Single substitutions in a minibinder against a bacterial FkbM family methyltransferase

The starting design was a 71-residue minibinder of three helices, all of which touched its target, a bacterial FkbM family methyltransferase. The structures and changes in binding described here were all predicted by computation, and none was measured.

Target sequence: MNNFIVLGKIKNFILPKWVLSFFNKPHLKIHEWEYLKSRIERDHSILEYGSGHSTIHLSKKNHQIHSIEHNLSWFVKINNNIKKFNKAKVHYVPAKVVEEGLITKRISFDSYIEFPKTLNKKFNIVIIDGRERVKCAKAIINLLHEDHKVFIHDWNRKKYHEVLSDYRLVRSIGNLAELTLKFT

Starting design: DEDEDELEEILFDGQTLLNLGVDPVDAYMNLFVSLKKLAKKMIKKGKNKKLAKKIKELMGIVMKIIEALQQ

Folding the sequences together gives this model.
């Protein structure tokens, strides 16, 4: 029930259902996932923002995959499932608190967004299903292989359409967008 | 919806601060302040009155959490 860490004293407070709906985002539907899998070749190099069942599946299929995860407990869970596969790596890259004053705190995902640049690799497949999706899509432009596909989940959210300044929409399958760079 | 997108960001930021081990009073106070700022902006625009009411309900819950933590 608890989407916030609650320290003992207040664990019985119940968040309203409408608040919980912001945290209960739908996973890839079966037909979206099947389409995504159909676009991945065995020899593709895969970058993923936001780890999950896709990370585990692609790892078990012996794909080369780097997955970027900002949540520590989720990272530990995924890493335990995939660490035995030598072509797969999940990376823990947390947000940073950028202190601006005593009362207000700000959070930066800059390290998370920029992390793939440290890998010194080009990617055929980029899956964007984590935080800061527009910024992630823009940050990895120079890391894309000539033969590439970029996927963004939750495409129904209009704010993600800002990426169309740099990308062309190939097609949308349910809530999953397949994108390519406008110019390579 | 722009207001819903900002609300989602505020909620995820609150969860992120707690997950990073920020003092819970500070994290919930930051959440309260952010919600208050959004609610004021929404009231000034005169849009999304139903959502603004829900945000004020959440602010009340957050304040009770802060009070409980400061016991």

The binder's first helix made the most extensive contact. Its acidic beginning lay near the target's Lys25, Arg157 and Lys159, and its later residues reached target Phe22, Phe23 and Ile107. The second helix met the target around Thr104 and Lys105, while the third lay along a nonpolar stretch from target Ile10 to Val19. Each variant carried one substitution and was compared with the working design, meaning the best obtained up to that point.

The first variant, E57K, reversed the charge of Glu57 in the binder's third helix, which only grazed target Pro16 and Trp18. The E57K form was predicted to grip the target about as tightly as the starting design, and it was not kept. The lysine found no lasting partner, and binder Phe12 lost contact with target Phe23. Position 57 probably lay too far toward the edge of the interface for its charge to matter.

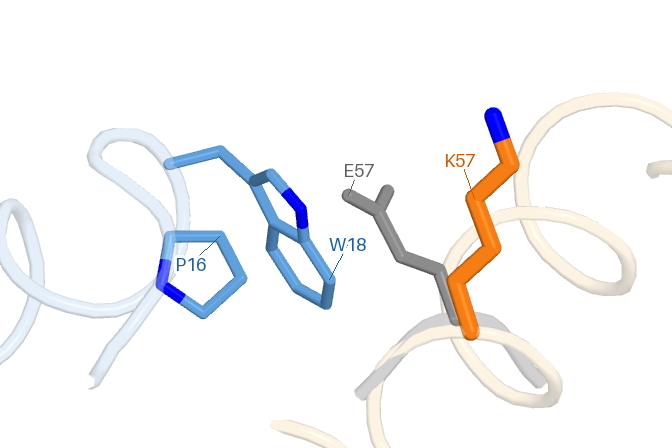
E57K is shown near target Pro16 and Trp18, with the old side chain gray, the new one orange and target residues blue, as in all the close-ups. Dashes in these pictures mark polar contacts in a single prediction; the text goes by what most predictions agree on, which may be fewer bonds.

L20D placed an acid late in the first helix, where the binder's leucine had lightly brushed target Pro94, Ala95 and Val97. The substitution rendered the binder far less potent in predicted binding and was discarded. The variant could not be placed on the target with confidence. A likely cause was the cost of taking a carboxylate out of water and setting it against nonpolar side chains.

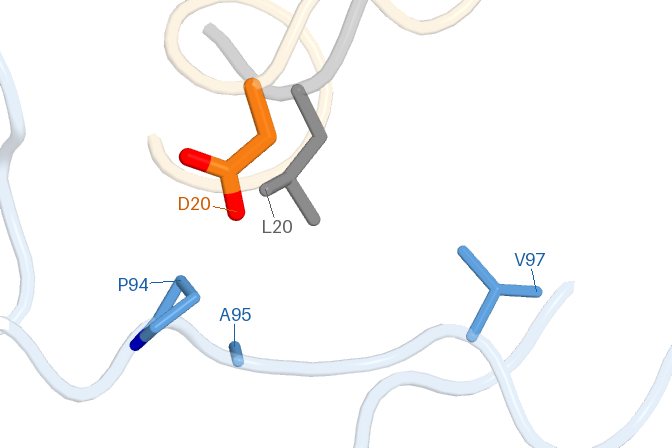
L20D is shown with target Pro94, Ala95 and Val97.

N30R replaced Asn30 in the binder's second helix, which hydrogen-bonded to the backbone of target Lys105. The modelled grip of this variant loosened greatly, and it was dropped. No reliable bound arrangement emerged. Arginine may have been too long for this close approach to the backbone, and it would also have brought positive charge near the target's lysine.

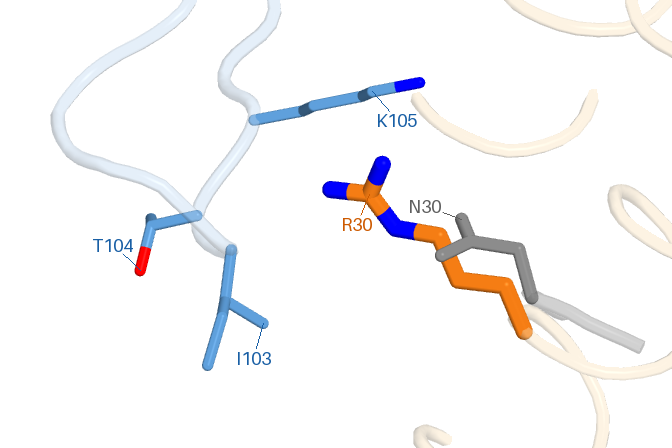
N30R is shown with target Ile103, Thr104 and Lys105.

K64L changed a lysine in the binder's third helix that rested against target Phe13. The computed verdict was neutral, so the working design stayed the same. Leucine made only glancing contact with the ring, which suggested that its shorter, branched side chain offered no advantage over the hydrocarbon stem of lysine.

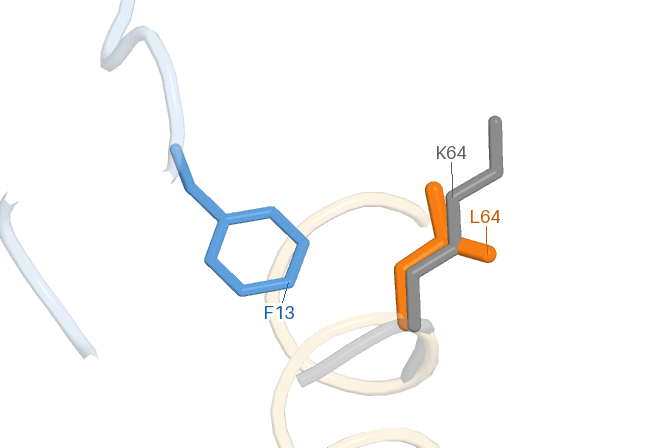
K64L is shown beside target Phe13.

L18R put a charged side chain in place of the binder's first-helix Leu18, which lay against target Ile5. Once it was introduced, the predicted interaction weakened sharply, and the variant was rejected. Its position on the target was uncertain, leaving no new contacts to interpret. The nonpolar surface near the target's N-terminus presumably suited leucine much better than a group that needs water or polar partners.

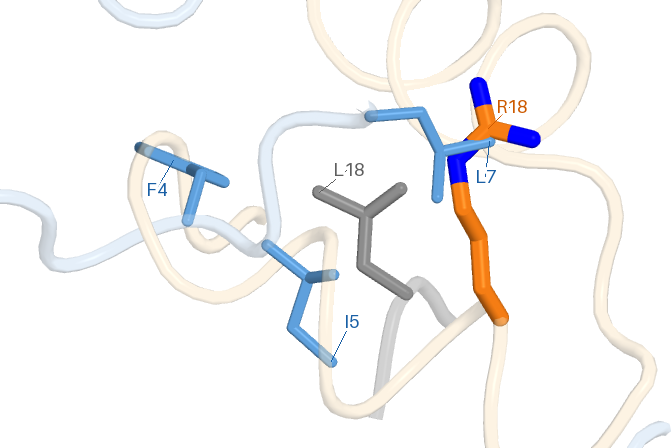
L18R is shown with target Phe4, Ile5 and Leu7, with the variant laid onto the earlier design's pose.

F12A removed the ring of Phe12 in the binder's first helix, which had touched target Phe23 and Arg131. The binder with F12A was expected to bind more avidly than the starting design, and it became the working design. Alanine kept only faint contact with Arg131. Elsewhere, binder Glu9 gained a salt bridge to target Lys159 and binder Ala68 met target Phe13, although binder Glu8 lost its salt bridge to target Lys25. The ring may have crowded the interface, so that removing it let the helices settle more favorably.

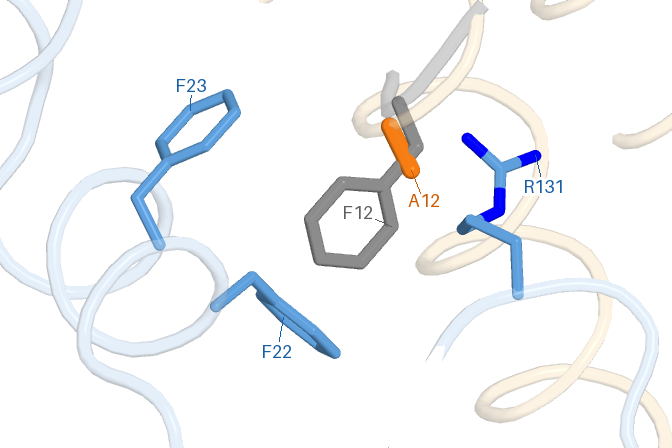
F12A is shown with target Phe22, Phe23 and Arg131.

On this new background, T16Y enlarged the binder's first-helix Thr16, which touched target Ile107 and hydrogen-bonded to target Arg131. The T16Y form was predicted to grip the target far less tightly and was set aside. Tyrosine kept the Ile107 contact and reached target His70 and Ala95, lying against them and hydrogen-bonding to their backbone, but the bond to Arg131 disappeared. Binder Leu20 also lost contact with target Ala95, while binder Met29 gained target Ile103. The added contacts apparently could not repay the lost bond and the displacement of a neighbor.

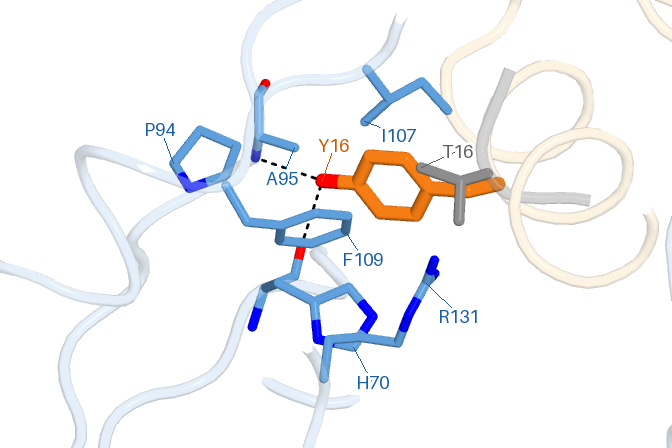
T16Y is shown with target His70, Pro94, Ala95, Ile107, Phe109 and Arg131.

L7Y introduced a ring early in the binder's first helix, where leucine sat against target Phe22. In the prediction it rendered the binder less potent, and it was not retained. Tyrosine lay against target Trp18 instead. Exchanging one aromatic partner for another was evidently not an even trade, perhaps because the flat ring fitted the space less closely than leucine.

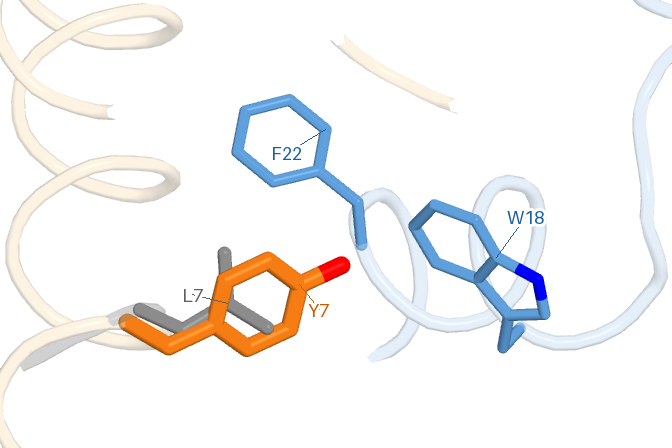
L7Y is shown with target Trp18 and Phe22.

E57I offered a nonpolar side chain in place of the binder's Glu57, still only marginally in touch with target Pro16 and Trp18. The computed grip neither tightened nor loosened appreciably, and glutamate was kept. Isoleucine made no persistent contact, and binder Ala68 lost its contact with target Phe13. Acidic, basic and nonpolar residues had thus behaved alike here, consistent with a peripheral position.

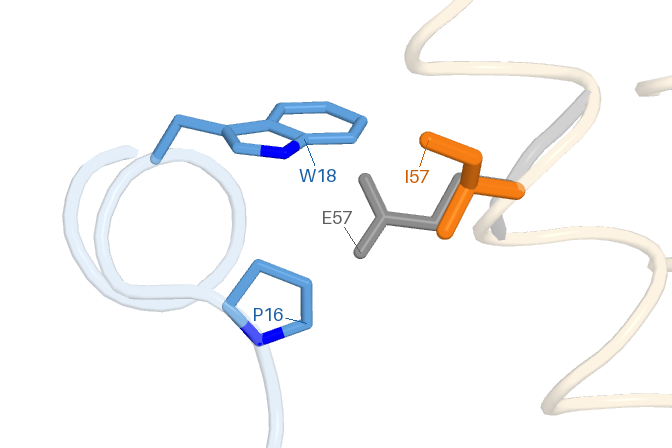
E57I is shown near target Pro16 and Trp18.

L17N exchanged the binder's first-helix Leu17, which leaned on target Ile107, for a small amide. The predicted verdict was a large loss, and the substitution was abandoned. No trustworthy model of the complex was obtained. Asparagine probably gave up a hydrophobic contact while leaving polar atoms poorly satisfied, and its lower preference for helices may have added to the cost.

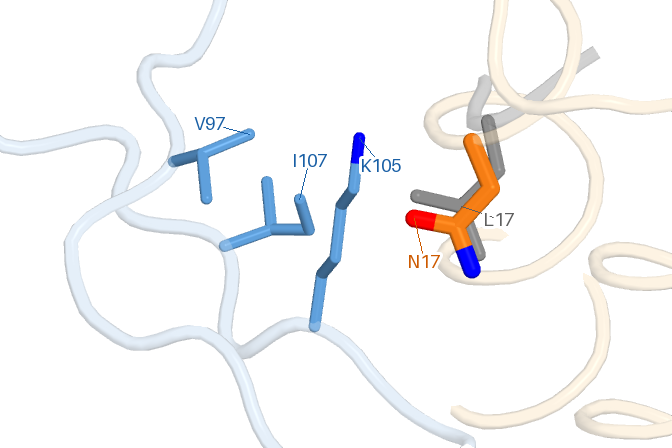
L17N is shown with target Val97, Lys105 and Ile107.

E9D shortened the binder's first-helix Glu9 by one methylene group. The glutamate formed salt bridges with target Arg131 and Lys159 but also lay close to the like charge of target Glu132. With aspartate in place, the modelled interaction strengthened, and E9D joined F12A in the working design. Asp9 paired with target Arg157 and Lys159 and no longer approached Glu132, while binder Asp5 gained a backbone hydrogen bond to Arg157. The shorter side chain appeared to preserve attraction to the basic residues while escaping repulsion.

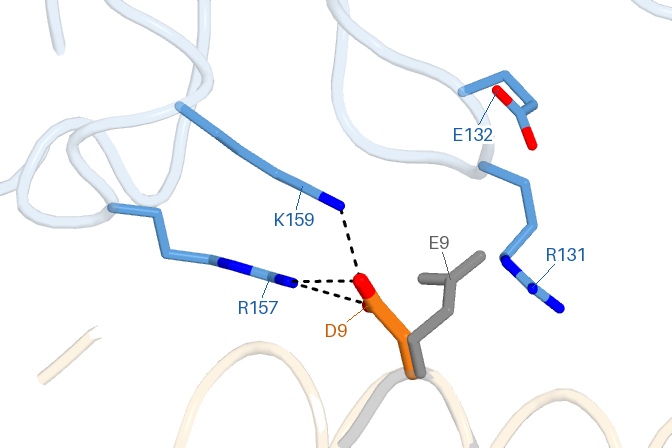
E9D is shown with target Arg131, Glu132, Arg157 and Lys159.

L20Y changed the binder's Leu20, which now rested against target Ala95. This binder was expected to bind less avidly than the working design, so leucine remained. Tyrosine lay against target Pro94 and Ala95 and hydrogen-bonded to target His70 and the backbone of His70 and Ala95, while binder Leu17 gained contact with target Val97. These contacts did not explain the decline. Together with L20D, the result suggested a preference for a moderately sized, wholly nonpolar residue.

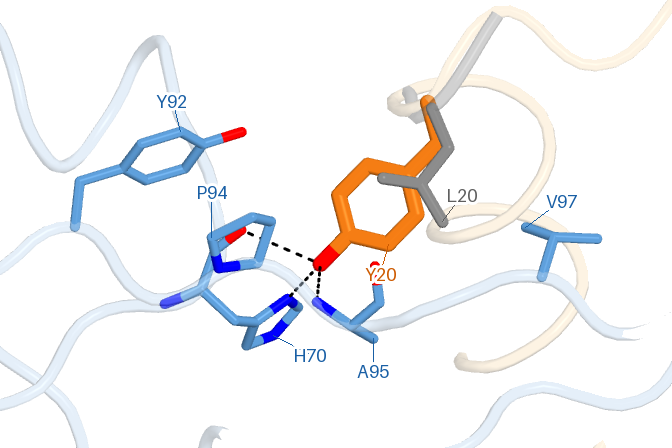
L20Y is shown with target His70, Tyr92, Pro94, Ala95 and Val97.

N30Q lengthened the binder's Asn30, which touched target Lys105 and hydrogen-bonded to its backbone. The N30Q form was predicted to hold the target about as tightly and was not adopted. Glutamine preserved both interactions and also reached target Thr104. Binder Leu18 gained contact with target Asn3, while binder Tyr28 lost target Ile10. The contrast with arginine suggested that the site tolerated a little extra length in a neutral amide that kept the backbone bond.

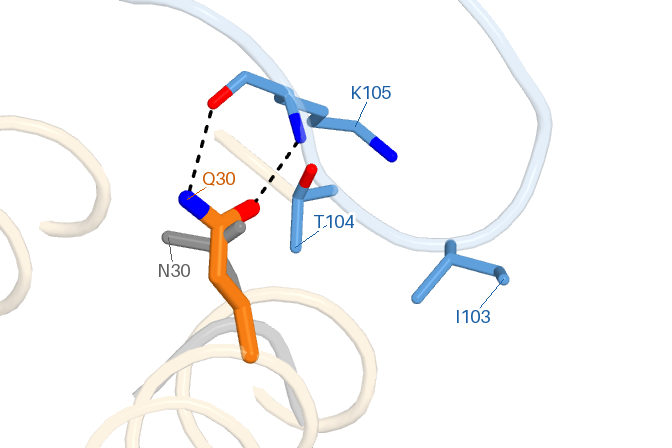
N30Q is shown with target Ile103, Thr104 and Lys105.

K64M replaced the binder's Lys64, which by this stage had no consistent contact with the target. It rendered the binder neither more nor less potent in the prediction, and lysine was retained. Methionine did settle against target Phe13, but, as with leucine, a nonpolar residue here brought no clear benefit, probably because the contact was exposed and peripheral.

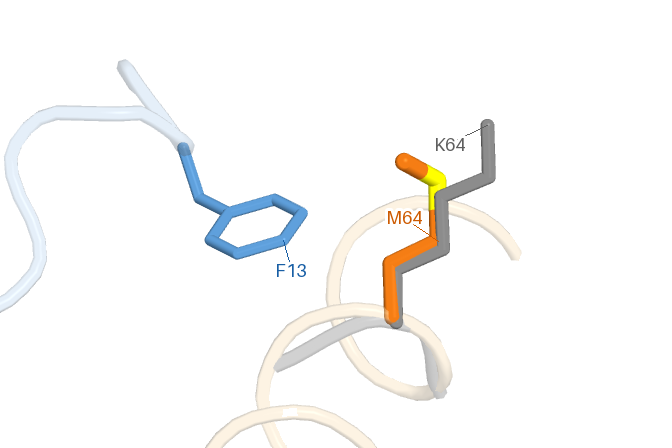
K64M is shown beside target Phe13.

E8M removed the charge of the binder's first-helix Glu8, which lay against target Phe22, again formed a salt bridge with target Lys25, and sat near the like charge of target Asp154. The predicted grip loosened, and the variant was not carried forward. Methionine kept the Phe22 contact but could not pair with Lys25, and binder Tyr28 lost contact with target Ile10. The acid's attraction to this largely basic region seemed to outweigh any repulsion from Asp154.

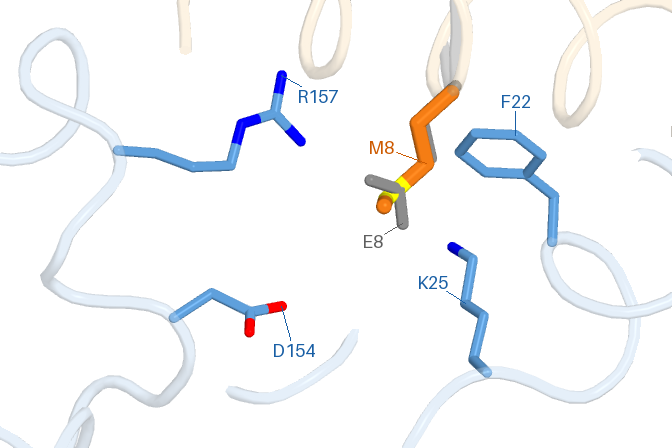
E8M is shown with target Phe22, Lys25, Asp154 and Arg157.

The best design overall carried F12A and E9D. It was predicted to bind far better than the starting design, and its interface was modelled with confidence.

Final design: DEDEDELEDILADGQTLLNLGVDPVDAYMNLFVSLKKLAKKMIKKGKNKKLAKKIKELMGIVMKIIEALQQ

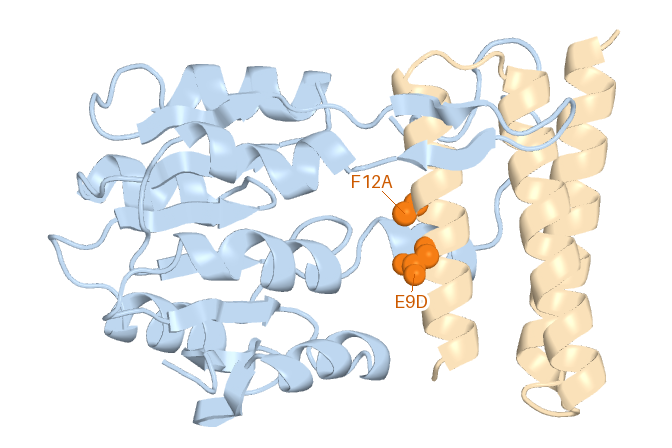
The whole final complex is shown with the target pale blue, the binder pale orange and the side chains that differ from the start as orange spheres.

The predictions favored a first helix that began with acids and continued with compact, mostly nonpolar side chains. Binder Glu8 suited target Lys25, and a short aspartate at binder position 9 reached target Arg157 and Lys159 while avoiding Glu132. Alanine was preferred to phenylalanine at binder position 12, and threonine to tyrosine at position 16, beside target Ile107 and Arg131. Leucine was favored at binder positions 7, 17, 18 and 20, which faced target Phe22, Ile107, Ile5 and Ala95, respectively, in the models. In the second helix, position 30 was best served by a neutral amide bonding to the backbone of target Lys105. The third helix covered the target's nonpolar stretch through untested residues such as binder Leu58, Ile61 and Ile65, whereas positions 57 and 64 offered little to gain. The predictions argued against charged or polar replacements for the leucines, arginine at position 30, removing the acid at position 8, and bulky rings at positions 7, 12, 16 and 20, even where those rings added contacts.